# Substitutions in a minibinder against putative NifQ from Lautropia

Target sequence: MDSRDVAPSLPQSNPDADAVPDLLRRAVSGVLRNAQNGELPLFAWTLGMPQPELLALLARLFPEVDPVESMPDAQYQKLLRMCPPDFAAMLTLLLANRNPEQPERLTRWLAHAIAAACYGERELWEDLDLGGRDDLGQLLQQYFPTLHARLRHGHNWKQVLLTEFHAT

Starting binder: MSRKERRRRRLIDEIIEFLEELGGDNAEEYREELEELFDIVDKLEENDDGDGSVVPFVGFRILLYFLKKMEEQ

The two are predicted to dock like this:
Amino acid sequence: MDSRDVAPSLPQSNPDADAVPDLLRRAVSGVLRNAQNGELPLFAWTLGMPQPELLALLARLFPEVDPVESMPDAQYQKLLRMCPPDFAAMLTLLLANRNPEQPERLTRWLAHAIAAACYGERELWEDLDLGGRDDLGQLLQQYFPTLHARLRHGHNWKQVLLTEFHAT
Amino acid sequence: MSRKERRRRRLIDEIIEFLEELGGDNAEEYREELEELFDIVDKLEENDDGDGSVVPFVGFRILLYFLKKMEEQ
């Protein structure tokens, strides 16, 4: 006798069907909005990524938004070159600390958002448009746990990230 | 000048510099139109109760608009 509901095919075990976690979506959306409103530098409109990846991100995270027309490549490359010179190294630091059990593409998108937000003037959670330090802590613990462990006693995560990068 | 106004001026300065770097010698003449467009964006965000779900890529579309305007000149 089996008292279970006969819904054995659980959608939640099939990640290609859902499922950008709400907090990750919020952080990426927050960086794009903060770039748009001037809290972040202009380069952050690209998240520092190649245009095909940015368009894929937009389609996956914001499917209800009308598709964005692509910019001609030469113009996009000039916008992308406005990234600060240490952006790539900061991205490399984040990805070196990625949780291998999390989806690689989503983790990379979040890493780009975090790296871009480090060039704002407020606390990192504010420039990610999160609800507080606890939200940022949850994201870092989930996606970058080895980095989270190093940073959990610091109150200014931007300063620690920027200092760690510049130390090398 | 308010913090919001300083942020907006800095952003528009960066956009104008970007357009000038692409060969837009008169990009400064776009400043008033940029200011008007971003005022509209601010109003859309206010009507969205501040949750930030209003068209998250309006800035990118604005930039494309000016790039096309420059090419038509």

All structures and changes in binding described here were computed, not measured.

## Trial 1: L11->W/F18->K/E71->T

For the binder carrying L11->W/F18->K/E71->T, predicted association was strongly disfavored relative to the starting baseline. In binder helix 1, L11 had rested against target G38 and W45, and F18 against target L42, K78, L79 and M82. The variant could not be placed reliably. Putting a charge in that largely nonpolar patch may have hurt, though no substitution was isolated.

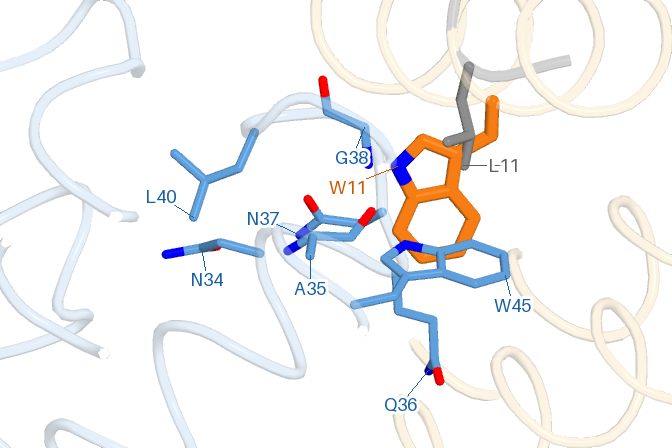
L11->W overlaid on the baseline pose, with the old side chain gray, the new one orange and target residues, including G38 and W45, blue. Only one of the repeated predictions is pictured each time, with dashes for its possible hydrogen bonds; the text goes by what most predictions agree on, which may be fewer bonds.

## Trial 2: E14->Q/L63->D/L67->M/E71->H

The E14->Q/L63->D/L67->M/E71->H variant was predicted to bind far worse than the baseline. In binder helix 3, L63 had contacted target W45 and M71. No dependable pose emerged, but burying aspartate there would mean stripping water from a charge, a plausible contributor.

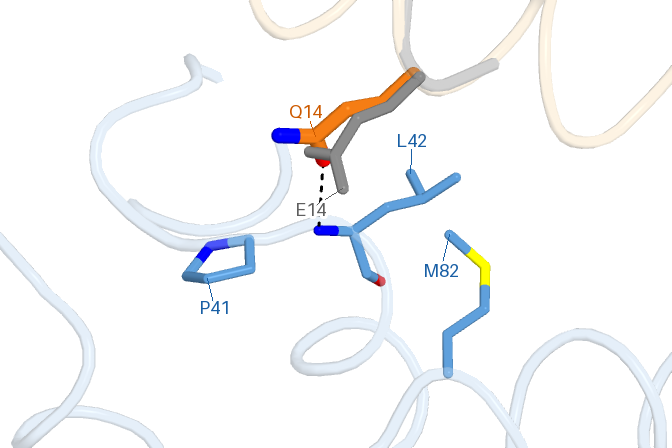
E14->Q beside target P41, L42 and M82.

## Trial 3: R7->L/L11->F/L63->F

With R7->L/L11->F/L63->F, modelled binding was weaker than the baseline's. Binder position 7 lost its salt bridge to target E39, and position 63 kept target W45 but lost M71. Binder F11 reached more of the target, yet binder I15 and F38 left target W45, suggesting that the added rings disturbed neighboring packing.

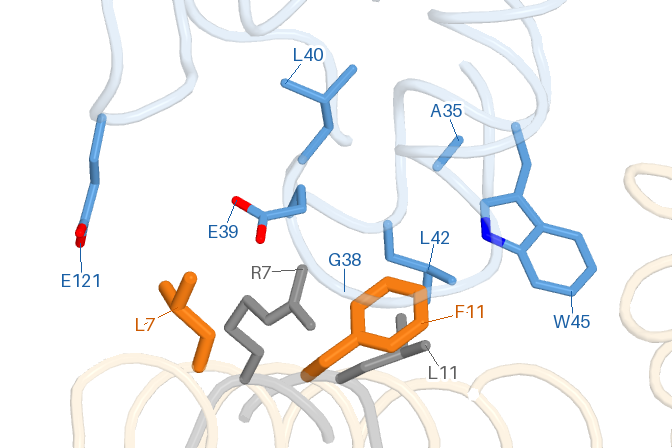
L11->F and R7->L near target G38, E39 and W45.

## Trial 4: F57->M

For the F57->M variant, predicted binding persisted essentially unchanged, and the baseline stayed. Binder F57, in helix 3, had touched target L32, L58, F62, V65 and V68. Methionine retained only L58 and V68, so the aromatic ring appeared dispensable.

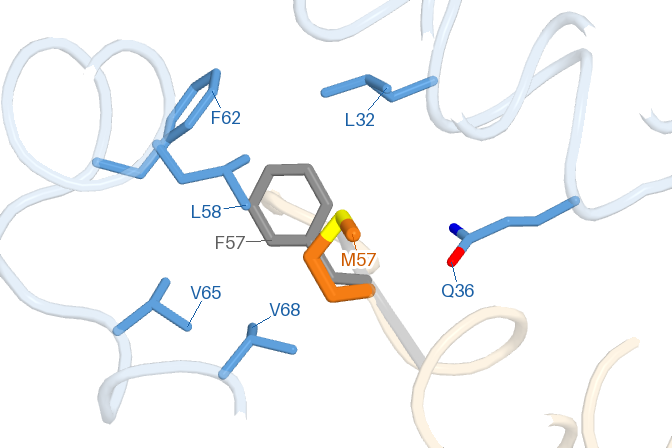
F57->M among target L58, F62 and V68.

## Trial 5: E35->R/V54->K/P56->I

Binding after E35->R/V54->K/P56->I was predicted to be stronger, making this the new baseline. In binder helix 3, P56 had contacted only target F62. Isoleucine added target S29, L32 and R33, plus a backbone hydrogen bond to Q36. Unlike proline, it has a backbone NH to donate. Binder positions 35 and 54 made no lasting contact before or after, so the contacts pointed to position 56 without proving it responsible.

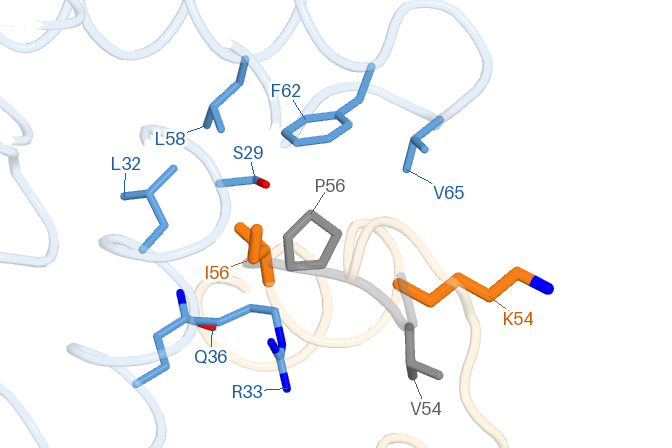
P56->I and V54->K with target L32, R33, Q36 and F62.

## Trial 6: F18->P/E21->Y/I56->V/F57->N

For the binder carrying F18->P/E21->Y/I56->V/F57->N, computed association was heavily disfavored relative to the baseline. Its placement was too uncertain to read contacts. Proline could have distorted binder helix 1, while polar asparagine seemed poorly suited to target L58, F62, V65 and V68.

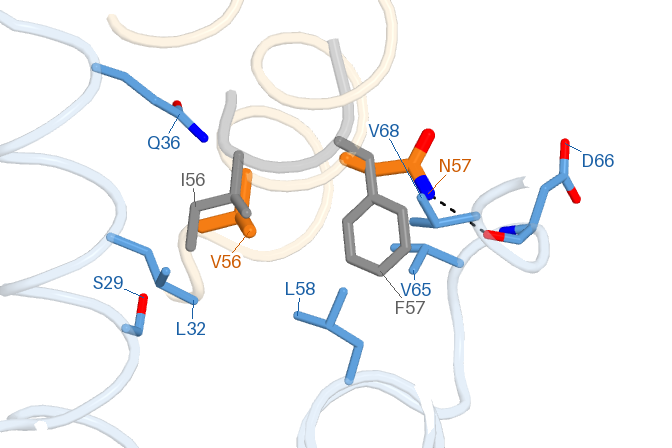
I56->V and F57->N near target L32, L58 and V68.

## Trial 7: E14->K/F18->Y/L67->E

The prediction for E14->K/F18->Y/L67->E was that it bound much worse than the baseline. Binder K14 only grazed target L42, losing glutamate's hydrogen bond to that residue's backbone. Binder E67 hydrogen-bonded to target Q75 but gave up M71. Binder Y18 preserved the ring's contacts, so the losses at the other positions offered the likelier explanation.

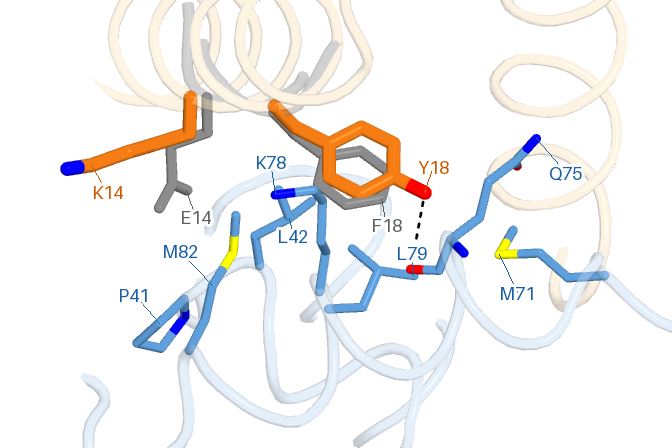
F18->Y and E14->K beside target L42, K78 and L79.

## Trial 8: L11->E/I15->A/V55->A

Next came L11->E/I15->A/V55->A, whose predicted binding was far weaker than the baseline's. Binder L11 had covered target G38 and W45, and binder I15 had met target L42. Charging one and shortening the other probably eroded this nonpolar packing, although there was no trustworthy pose to confirm it.

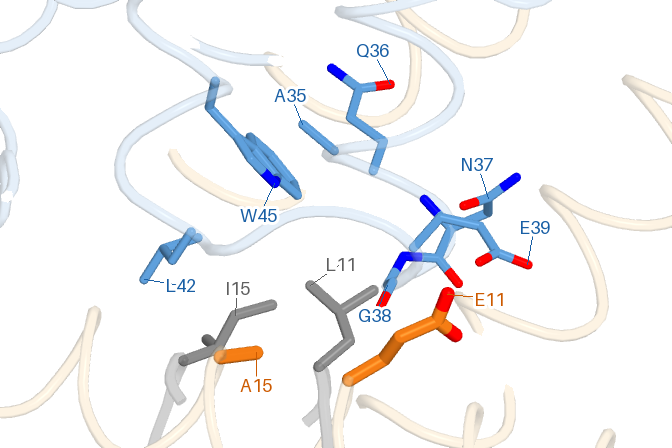
L11->E and I15->A overlaid on the baseline pose, near target G38, L42 and W45.

## Trial 9: V55->L

For the V55->L variant, expected binding stayed about level, and the substitution was not kept. Binder L55 and V58 gained backbone hydrogen bonds to target Q36 while binder I56 lost its own, which looked like an even trade.

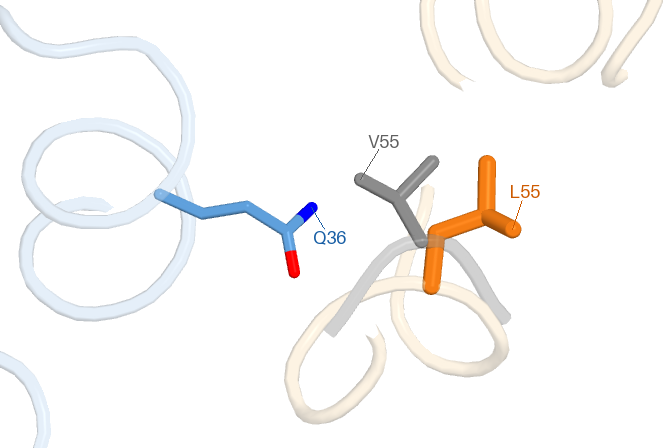
V55->L beside target Q36.

## Trial 10: L22->Q

Computed binding after L22->Q was about the same, leaving the baseline in place. This helix 1 position kept its contact with target Q75 and lost K78, suggesting that the latter contact mattered little.

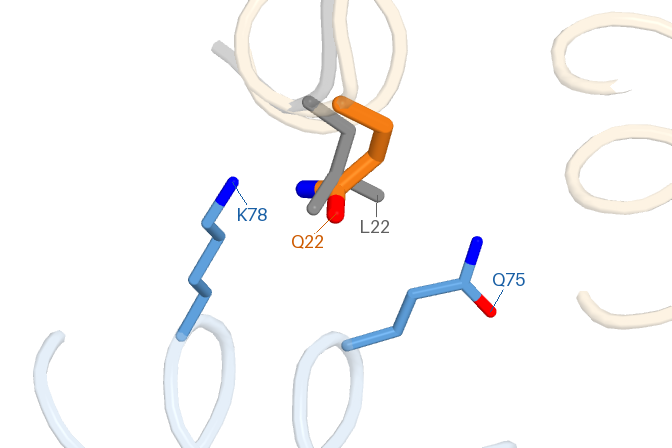
L22->Q with target Q75 and K78.

## Trial 11: G52->E

For the binder carrying G52->E, predicted association was favored, and it became the baseline. Glycine had only brushed target R33. Glutamate sat near the similarly charged target D129, and binder L63 lost target M71, so the contacts did not explain the gain. Replacing flexible glycine may have steadied the start of helix 3.

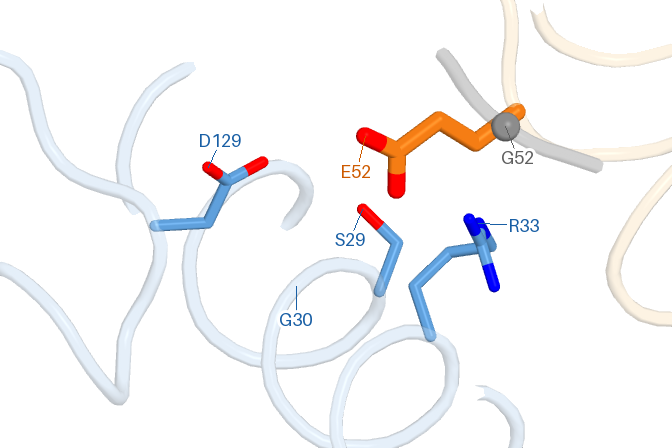
G52->E near target S29, R33 and D129.

## Trial 12: R3->Y

The R3->Y variant was modelled to bind worse than the baseline. Binder R3 had no persistent contact in that baseline, whereas tyrosine lay against target E39 and hydrogen-bonded to it. However, binder E45 lost its salt bridge to target R33, and binder L11 left target N37. Those losses may have outweighed the new contacts.

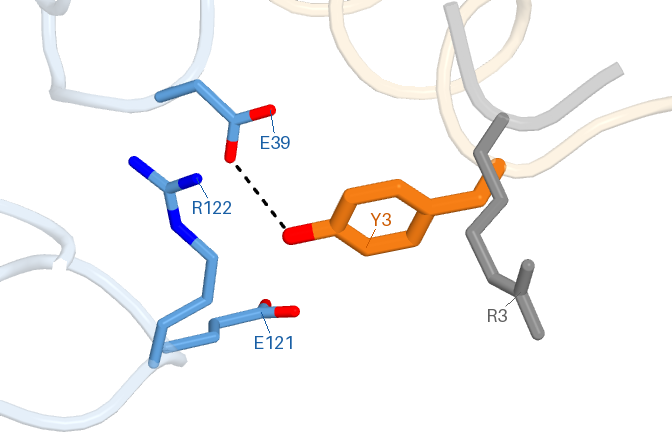
R3->Y with target E39, E121 and R122.

## Trial 13: E14->F/V55->R/L63->H/L64->M

With E14->F/V55->R/L63->H/L64->M, predicted binding was much weaker than the baseline's. The binder shifted, its F14 occupying the patch used by its F18, which lost target L42 and K78. Binder R55 also brought positive charge close to target R33. Both competition between the rings and repulsion could have contributed.

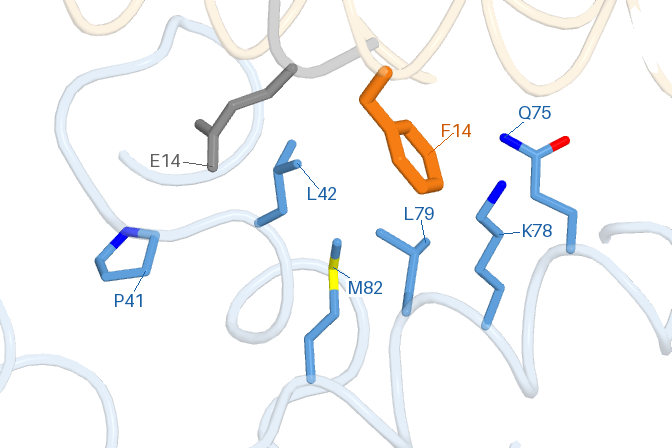
E14->F among target L42, K78, L79 and M82.

## Trial 14: R10->L/E14->W/F18->K

For the R10->L/E14->W/F18->K variant, predicted binding deteriorated sharply from the baseline. No convincing bound arrangement was found. As in trial 1, lysine replaced the binder ring facing target L42 and L79, and bulky tryptophan one turn away may have compounded the mismatch.

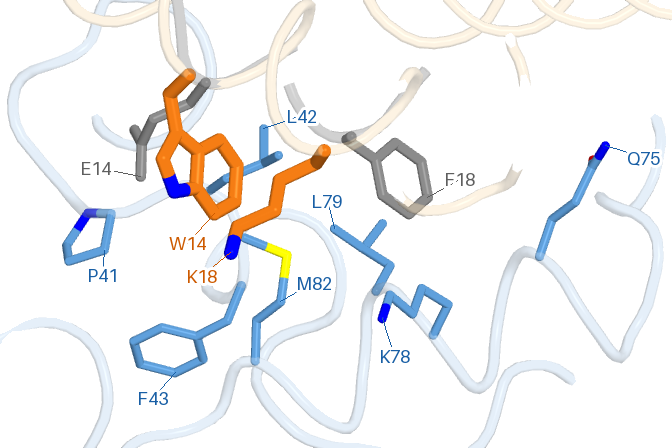
E14->W and F18->K overlaid on the baseline pose, near target L42, K78 and L79.

## Trial 15: R7->K/S53->A/F57->M/M70->V

Modelled binding after R7->K/S53->A/F57->M/M70->V was stronger, and this variant became the baseline. The salt bridge at binder position 7 moved from target E39 to E121. Binder M57 kept the ring's partners and added target P67, binder A53 remained against target F62, and binder V70 skimmed target Q75. No single substitution could be credited, and F57->M alone had been neutral on an earlier baseline.

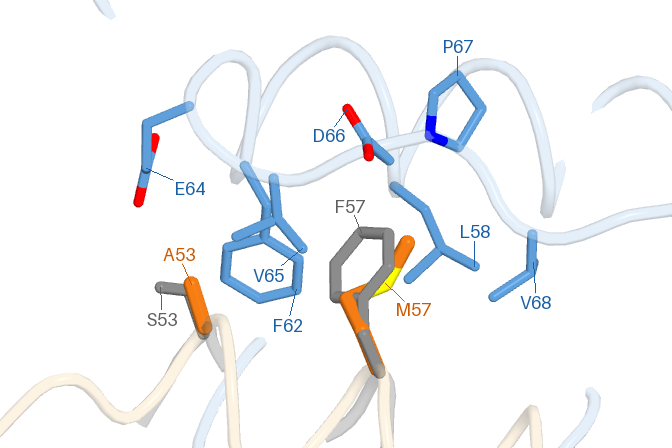
F57->M and S53->A with target L58, F62, P67 and V68.

## Trial 16: K7->A/F18->P/E52->M/I56->V

For the binder carrying K7->A/F18->P/E52->M/I56->V, predicted association was strongly disfavored relative to the baseline. Binder A7 lost the bridge to target E121, and binder V56 no longer reached target S29. Binder P18 held no stable contact and binder L22 left target Q75 and K78, consistent with proline disrupting that end of helix 1.

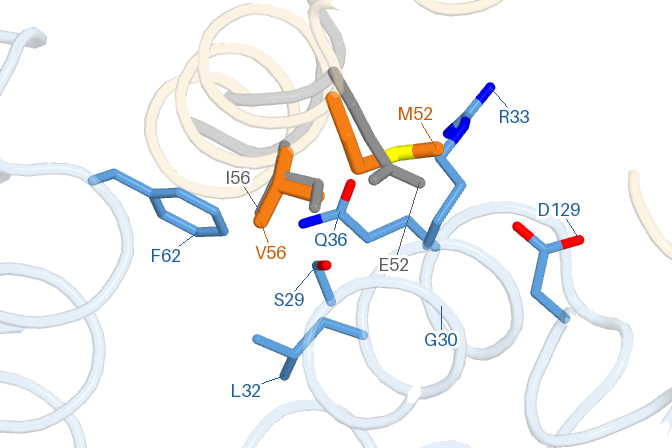
I56->V and E52->M near target S29, R33 and F62.

## The final design

The best design came from trial 15 and was predicted to bind far better than the start. It carried R7->K/E35->R/G52->E/S53->A/V54->K/P56->I/F57->M/M70->V.

Final binder: MSRKERKRRRLIDEIIEFLEELGGDNAEEYREELRELFDIVDKLEENDDGDEAKVIMVGFRILLYFLKKVEEQ

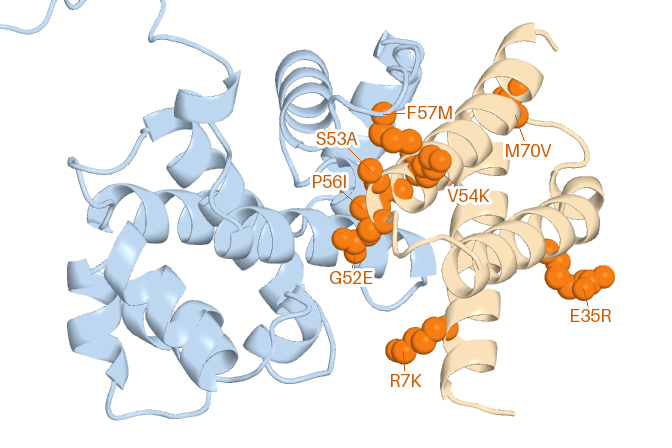
The final complex, with the target pale blue, the binder pale orange and side chains that differ from the start as orange spheres.

## What this target wants from a binder

The predictions favored nonpolar packing from binder helices 1 and 3. Helix 1 placed F18 against target L42, L79 and M82, and L11 against target W45. Helix 3 placed I56 against target L32 and F62, with its backbone bonded to Q36, and methionine or phenylalanine at 57 against target L58 and V68. Binder F60, L63, L64 and L67 covered the surface around target W45 and M71.

Around this core, the favored binders had a positive side chain at 7, near target E39 and E121, and glutamate at 14 and 52. Binder positions 22 and 55 tolerated glutamine and leucine, respectively.

The predictions disfavored tyrosine at binder position 3. They also disfavored designs with charges at 11, 18, 63 or 67, proline at 18, or rings at 11, 14 or 63, although those substitutions were only tried alongside others.